# Editing a minibinder against bacterial acylphosphatase

A tryptophan, with its broad indole ring, sits on a helix of the bacterial acylphosphatase that served as the target here. It shares that helix with a methionine, two arginines and a glutamate, and a glycine-rich loop comes just before it.

Target sequence: MNAGVKIVVTGVVTGVGFRWFVMRTAEKLGVTGKVRNRFNGSVEIEAEGKRNALEALVGEVRIGPRMASIRGVNVEWVPYEGKFKNFDVAF

Starting binder, a helical design of 87 residues: DDEDEELERESRLIIRYARKILRDRGEEAAEFPSAIPPLRRFEKLFRKFLRHRKRFSPEERERRAQELDRIDGQMRRVLEAERRRRR

Folding the sequences together gives this model.
């Protein structure tokens, strides 16, 4: 079953390789979407794919790369829309 | 073998990632010269990656990709400060 998810990660999460970590993880899990650093210091992820793959992505995001210090992870499940062709970095 | 294929796939992903950053930040650095030093560091590291990628271990490639992202984060902070100053 396909789903969508929006994830917002707060903490010391920009400048620590977080976007690369997410992009690599998403590629391995076969999910599409985008990840971006926000000016407020958070990392925003929007992803679509199979529900179980998205759940795995959320789990990996809660761990993060070694250099990150995560204070919070907000997860919002949304309907699948088929709006992404691949997984990319956004600005 | 299968390890070589995975290495090539991972390298293409890192290259796609880095090229997107270079394109977008190059346009921004043309407007805000204080972003040029970190952009030059990003370019140097990426060129080193391209030259040596087949000799890097998986761990070294991961470290290089994370460092590229880290430098882009520095560029973002510089650009944000510049925009605030010019208001």
């Amino acid at each position: 079953m396909n789903a969508g998810v929006k994830i917002v990660v707060t903490g010391v999460v920009t400048g620590v390789g977080f976007r690369w970590f997410v992009m690599r993880t998403a590629e391995k899990l076969g999910v599409t979407g985008k990840v971006r650093n926000r000016f407020n210091g958070s990392v925003e992820i929007e992803a679509e794919g199979k529900r179980n793959a998205l759940e795995a992505l959320v789990g990996e995001v809660r761990i993060g790369p070694r250099m990150a210090s995560i204070r919070g992870v907000n997860v919002e499940w949304v309907p699948y829309e088929g709006k992404f062709k691949n997984f990319d970095v956004a600005f | 073998d299968d390890e070589d294929e995975e290495l090539e796939r991972e390298s293409r992903l890192i290259i796609r990632y880095a090229r997107k950053i270079l394109r977008d930040r190059g346009e921004e650095a043309a407007e805000f010269p204080s972003a040029i030093p970190p952009l030059r560091r990003f370019e140097k590291l990426f060129r080193k990656f391209l030259r040596h990628r087949k000799r890097f271990s998986p761990e070294e490639r991961e470290r290089r990709a994370q460092e590229l992202d880290r430098i882009d984060g520095q560029m973002r902070r510089v650009l944000e400060a510049e925009r605030r100053r010019r208001r």

All the structures and binding effects below were computed, and none was measured. A script made each variant by editing the parent sequence, meaning the best binder up to that point.

## 1. Y17F

Tyr17, on the binder's helix 1, lost its hydroxyl. It had no contacts to go by, since the starting design could not be placed reliably on the target. Predicted affinity was higher, and this variant became the parent sequence. Phe17 lay against target Arg19, Trp20, Met23 and Val89, a largely nonpolar surface that probably suits a plain ring better than a hydroxyl needing a partner.

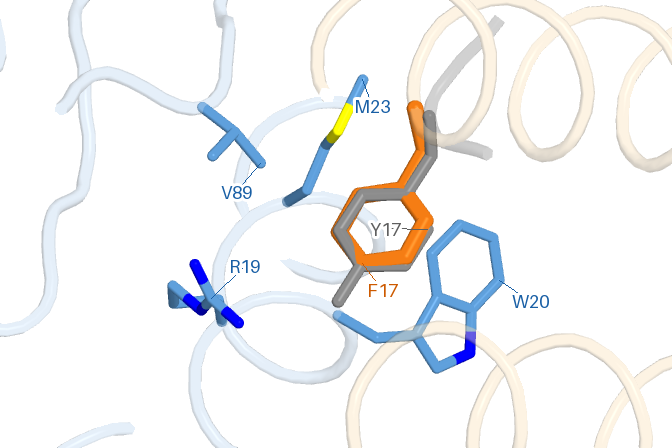
Y17F beside target Arg19, Trp20, Met23 and Val89, with the old side chain gray, the new one orange and the target's residues blue. Throughout, dashed lines are the polar contacts of just the one model drawn; some don't hold up in repeat predictions, and the text doesn't count them.

## 2. E10L+R76Q

Glu10 on helix 1 had no lasting contact, while Arg76 on helix 3 rested on target Asn37. The pair gave much higher predicted affinity and was carried forward. Leu10 packed against target Trp20 and Arg24, Gln76 only grazed the target, and binder Asp69 gained a hydrogen bond to the backbone of target Gly17. Added nonpolar cover for the indole is a plausible reason, though the edits were not separated.

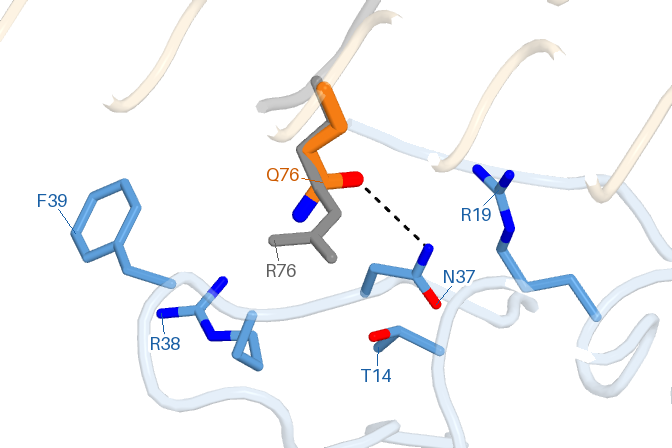
R76Q near target Arg19, Asn37 and Arg38.

## 3. E62D+A65V

On helix 3, Glu62 and Ala65 both touched target Trp20. Glu62 also hydrogen-bonded to it and formed a salt bridge with target Arg24. Predicted affinity was far lower, so the parent sequence stayed. Asp62 kept both polar links but lost the packing, Val65 still met the ring, and binder Asp69 lost contacts with target Phe18 and Arg19. Either the shorter acid or the bulkier valine could have unsettled the helix.

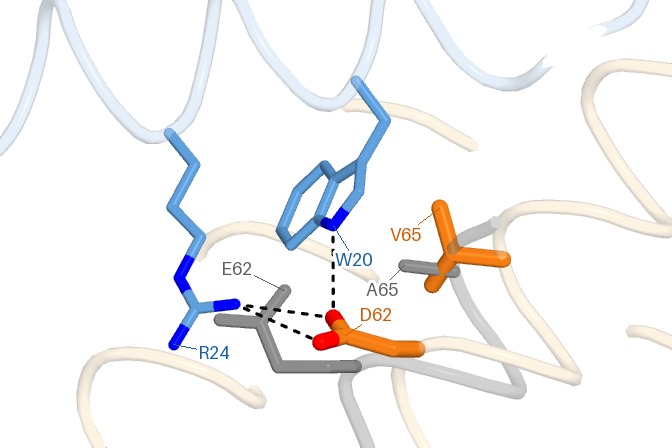
E62D+A65V with target Trp20 and Arg24.

## 4. L13S

Leu13 on helix 1 nestled among target Trp20, Met23, Arg24 and Glu27. Serine lowered predicted affinity and was dropped. It still touched Trp20 and hydrogen-bonded to Glu27, which also gained a salt bridge with binder Arg16. These polar links apparently could not repay the loss of leucine's broad packing, perhaps because water competes for them.

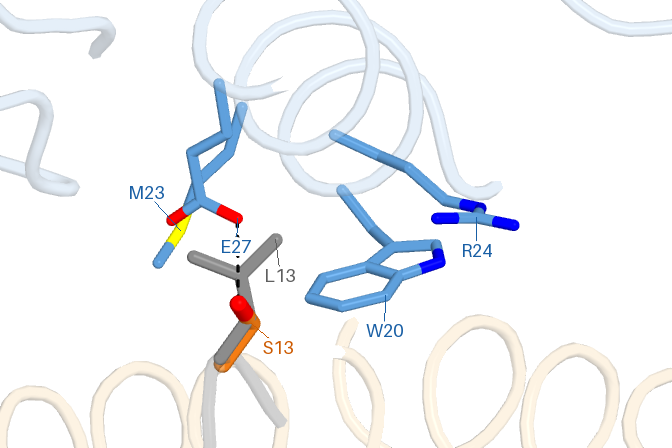
L13S among target Trp20, Met23, Arg24 and Glu27.

## 5. K44R+G73D

Lys44 on helix 2 made no consistent contact, and Gly73 on helix 3 just brushed target Arg19. With higher predicted affinity, this variant took over as the parent sequence. Asp73 lay against target Thr14 and Gly15 and hydrogen-bonded to target Asn37, whose backbone also bonded to binder Gln76. Arg44 remained uninvolved, making the aspartate the likelier contributor, although it was never tested alone.

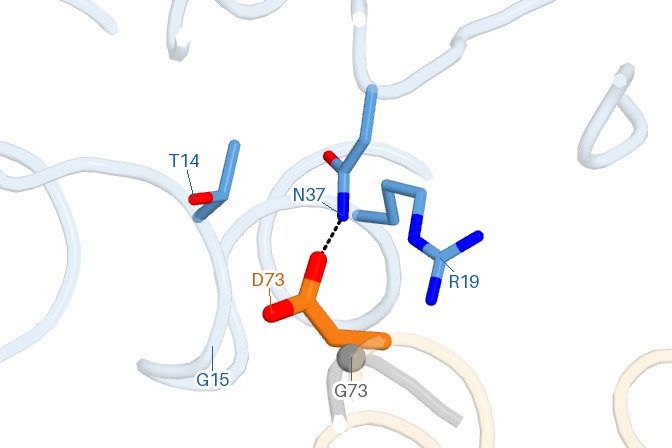
G73D with target Thr14, Gly15, Arg19 and Asn37.

## 6. A65L+D73H

Ala65 sat against target Trp20, and Asp73 against target Thr14, Gly15 and Asn37. Predicted affinity came out much lower, and neither edit was kept. Leu65 still touched the indole, while His73 hydrogen-bonded to Thr14 instead of Asn37. Binder Asp69 lost hydrogen bonds with target Phe18 and Arg19 but gained one to Val16, suggesting that added bulk at either position nudged helix 3.

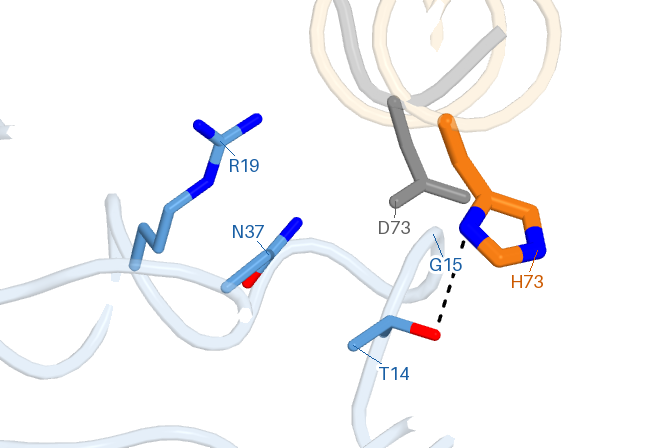
D73H beside target Thr14, Gly15, Arg19 and Asn37.

## 7. L13E+F17E

Leu13 and Phe17, which both covered target Trp20 and Met23, became glutamates. The variant was discarded with far lower predicted affinity. No reliable placement emerged, so there were no new contacts to read. Burying two carboxylates on a nonpolar patch would mean stripping away their water for little return, which probably explains the result.

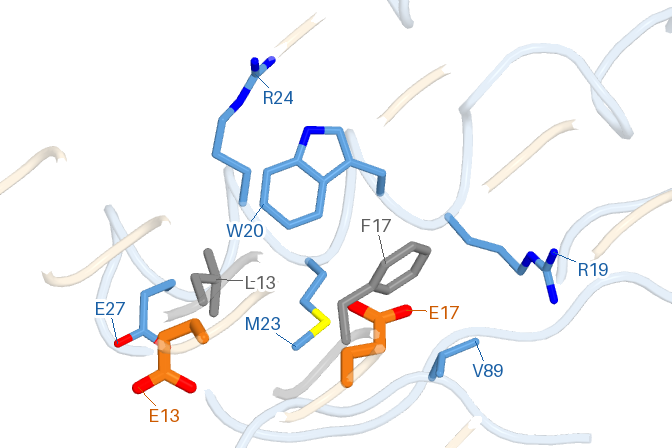
L13E+F17E laid onto the parent sequence's pose, with target residues including Trp20, Met23 and Val89.

## 8. I21V+D73S

Ile21 on helix 1 touched target Phe91, and Asp73 spanned target Thr14, Gly15 and Asn37. Shortening both led to lower predicted affinity, leaving the parent sequence in place. Val21 still reached Phe91, and Ser73 hydrogen-bonded to target Arg19, Asn37 and the Gly15 backbone. Reduced packing or the loss of a negative charge near Arg19 may have outweighed the extra bonds.

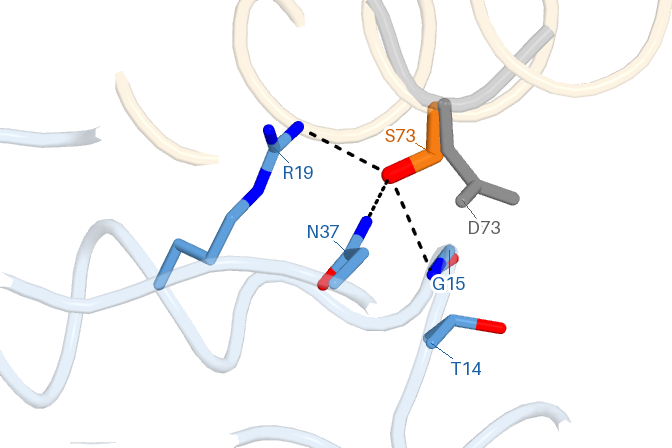
D73S with target Thr14, Gly15, Arg19 and Asn37.

## 9. K20L+D69E

Lys20 on helix 1 leaned on target Val89. Asp69 on helix 3 hydrogen-bonded to the backbone of target Gly17, Phe18 and Arg19, and paired with Arg19's charge. Predicted affinity was lower, and the edits were set aside. Leu20 met target Asp88 instead, while Glu69 kept the salt bridge but moved its backbone bonds along to target Phe18, Arg19 and Trp20. The first turn of a helix offers free NH groups to a carboxylate, and aspartate's shorter reach may fit these better, though K20L could also be responsible.

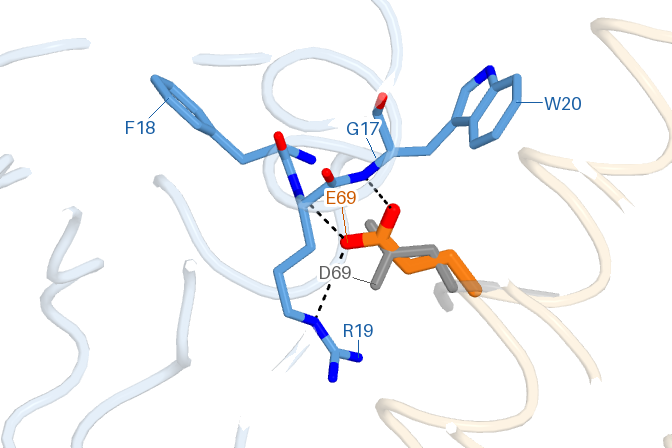
D69E against target Gly17, Phe18, Arg19 and Trp20.

## 10. L10T+D24E

Along helix 1, Leu10 contacted target Trp20 and Asp24 contacted target Phe91. Predicted affinity was about the same, and the parent sequence was retained. Thr10 only skimmed the indole, while Glu24 stayed on Phe91. Leucine's packing thus seemed dispensable here, unless the second edit compensated.

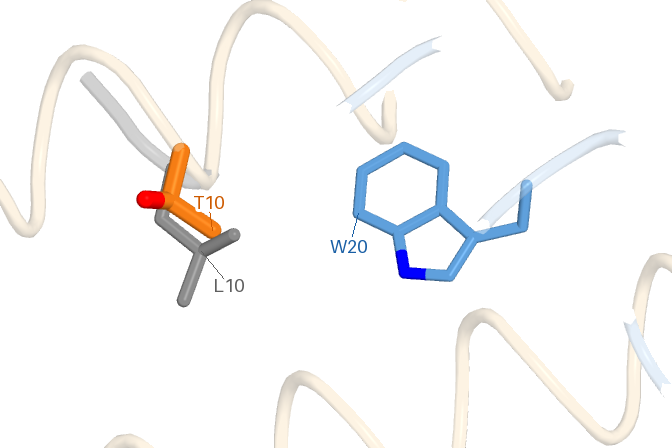
L10T next to target Trp20.

## 11. I14Y+R70Y

Ile14 on helix 1 packed against target Trp20, whereas Arg70 on helix 3 scarcely reached target Gly15. The two tyrosines made predicted affinity much lower and were not kept. Tyr14 had no stable contact, Tyr70 remained marginal, and the binder shifted, with its Glu62 no longer packing against target Trp20 or Arg24. Perhaps the large ring could not fit where isoleucine had been.

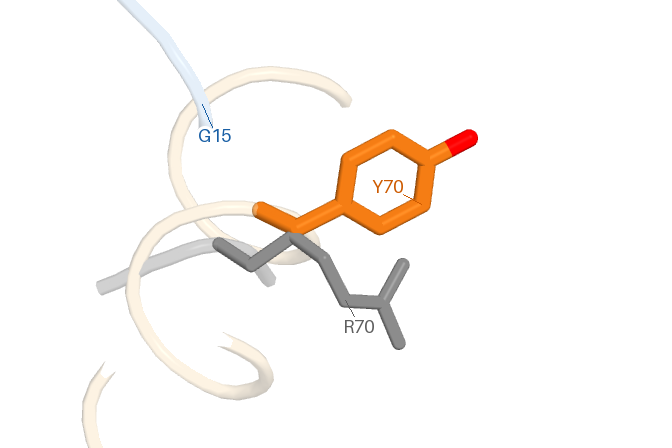
R70Y near target Gly15.

## 12. R84L

Arg84, toward the end of helix 3, lightly touched target Phe39. Leucine left predicted affinity essentially unchanged and was not adopted. Its contact was just as faint, so it probably buried too little surface to matter.

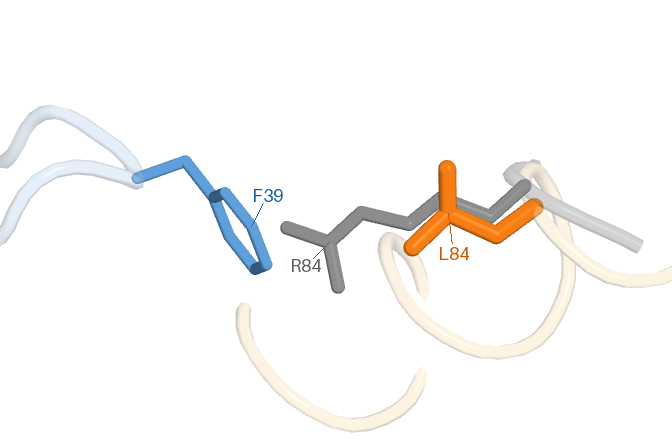
R84L beside target Phe39.

## 13. Q66T+R70I

On helix 3, Gln66 grazed target Trp20 and Arg70 grazed target Gly15. Predicted affinity was higher, and both edits entered the parent sequence. Ile70 packed against target Val16, Thr66 brushed target Val16, Gly17 and Trp20, and binder Asp69 gained packing on Trp20. A nonpolar partner for the loop's valine is an appealing explanation, but the gain belongs to the pair.

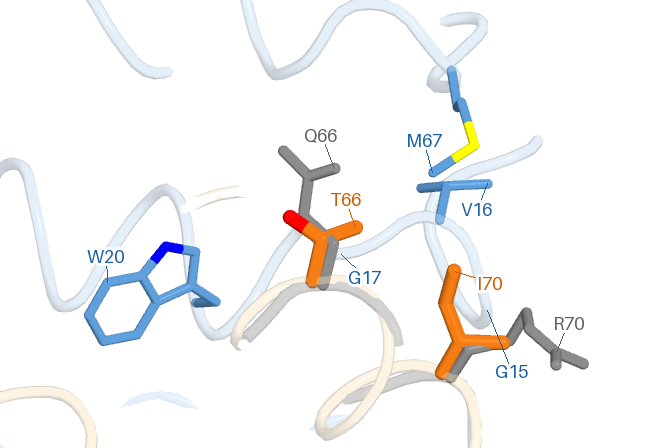
Q66T+R70I with target Gly15, Val16, Gly17, Trp20 and Met67.

## 14. R61F+A65V

Arg61 on helix 3 had no regular partner, and Ala65 lay on target Trp20. This variant had far lower predicted affinity and was rejected. Phe61 found no partner either, and Val65 stayed on the ring. Binder Glu62 lost its packing there, and binder Asp69 lost bonds to the backbone of target Arg19 and Trp20, as if valine had wedged the surfaces apart.

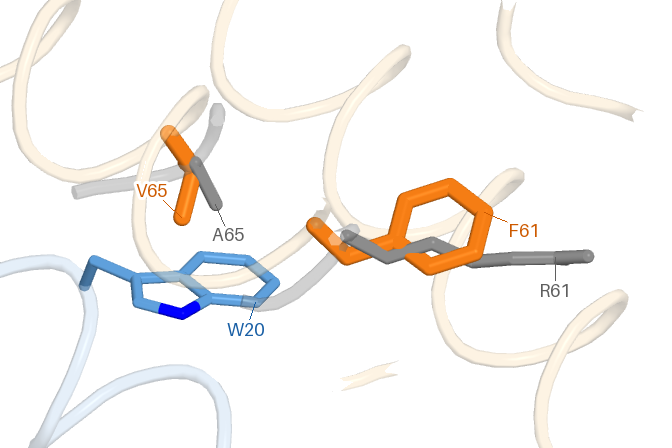
R61F+A65V with target Trp20.

## 15. L10E+F17Y

Two positions returned to their starting residues. Leu10 had touched target Trp20 and Arg24, and Phe17 had touched target Trp20, Met23 and Val89. Predicted affinity was lower, so the parent sequence held. Glu10 made only glancing contact with Arg24, while Tyr17 kept all three partners. The hydroxyl may carry a burial cost, consistent with variant 1, and lost packing at position 10 may have added to it.

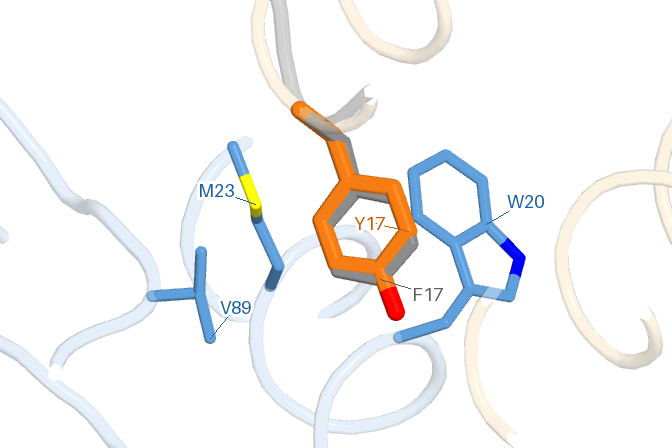
F17Y among target Trp20, Met23 and Val89.

## 16. A65V

Ala65, against target Trp20, was now changed alone. Predicted affinity was again far lower, and alanine stayed. Val65 touched the ring, but binder Asp69 lost its bonds to the backbone of target Arg19 and Trp20 while gaining one to Gly17. There seems to be room for little more than a methyl group here, which could also account for variants 3, 6 and 14.

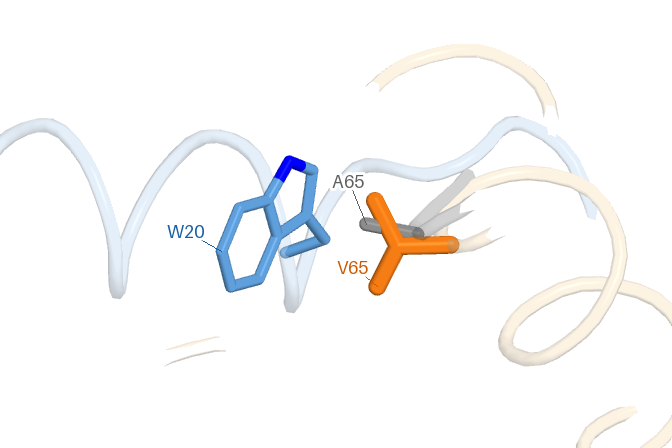
A65V against target Trp20.

## 17. L13A+F17A

Leu13 and Phe17, together covering target Trp20, Met23, Arg24, Glu27 and Val89, were trimmed to alanine. Much lower predicted affinity ruled the variant out. Both alanines reached only Met23, and binder Glu62 lost its hold on Trp20. Since no charge was introduced, this patch appears to need nonpolar bulk.

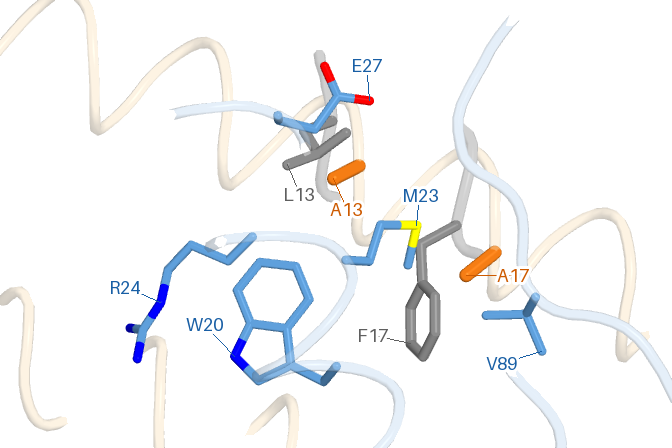
L13A+F17A with target Trp20, Met23, Arg24, Glu27 and Val89.

## 18. T66V

Thr66 made light contact with target Val16, Gly17 and Trp20. Predicted affinity hardly moved with valine, and threonine was retained. The similarly shaped Val66 skimmed Gly17 and Trp20, suggesting that the hydroxyl contributed little.

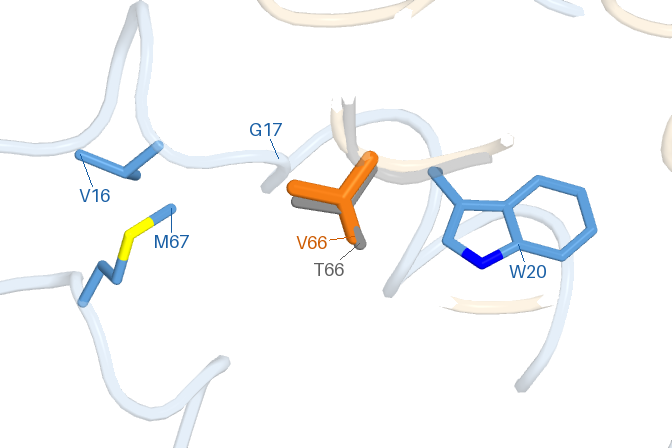
T66V near target Val16, Gly17, Trp20 and Met67.

## What this target wants from a binder

The best design was variant 13, carrying E10L+Y17F+K44R+Q66T+R70I+G73D+R76Q. It had a confidently modelled interface and far higher predicted affinity than the start.

Final sequence: DDEDEELERLSRLIIRFARKILRDRGEEAAEFPSAIPPLRRFERLFRKFLRHRKRFSPEERERRATELDIIDDQMQRVLEAERRRRR

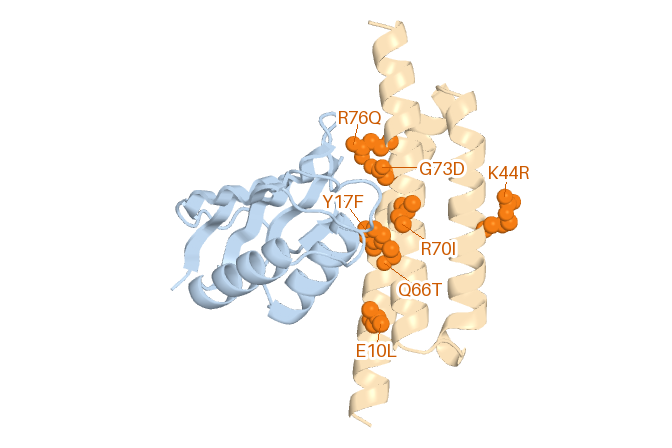
The whole final complex, with the target pale blue, the binder pale orange and side chains that differ from the start as orange spheres.

The predictions favor a close nonpolar fit around target Trp20 and Met23. On the binder, that means Leu13 and Phe17 for bulk, Ile14 and the more tolerant Leu10 alongside, and a small Ala65 against the indole. Binder Glu62 borders this patch, bonding to target Trp20 and Arg24.

Along the target's loop and the start of its helix, the predictions favor short acids: binder Asp69 for the backbone and Arg19, and binder Asp73 for Thr14, Gly15 and nearby Asn37. Binder Ile70 adds a nonpolar partner for target Val16. These three preferences rest on paired edits and are less certain.

The predictions argue against enlarging binder position 65, placing small or charged residues at 13 and 17, restoring the hydroxyl at 17, and introducing tyrosines at 14 and 70 together. They also suggest that a new hydrogen bond may not make up for lost packing.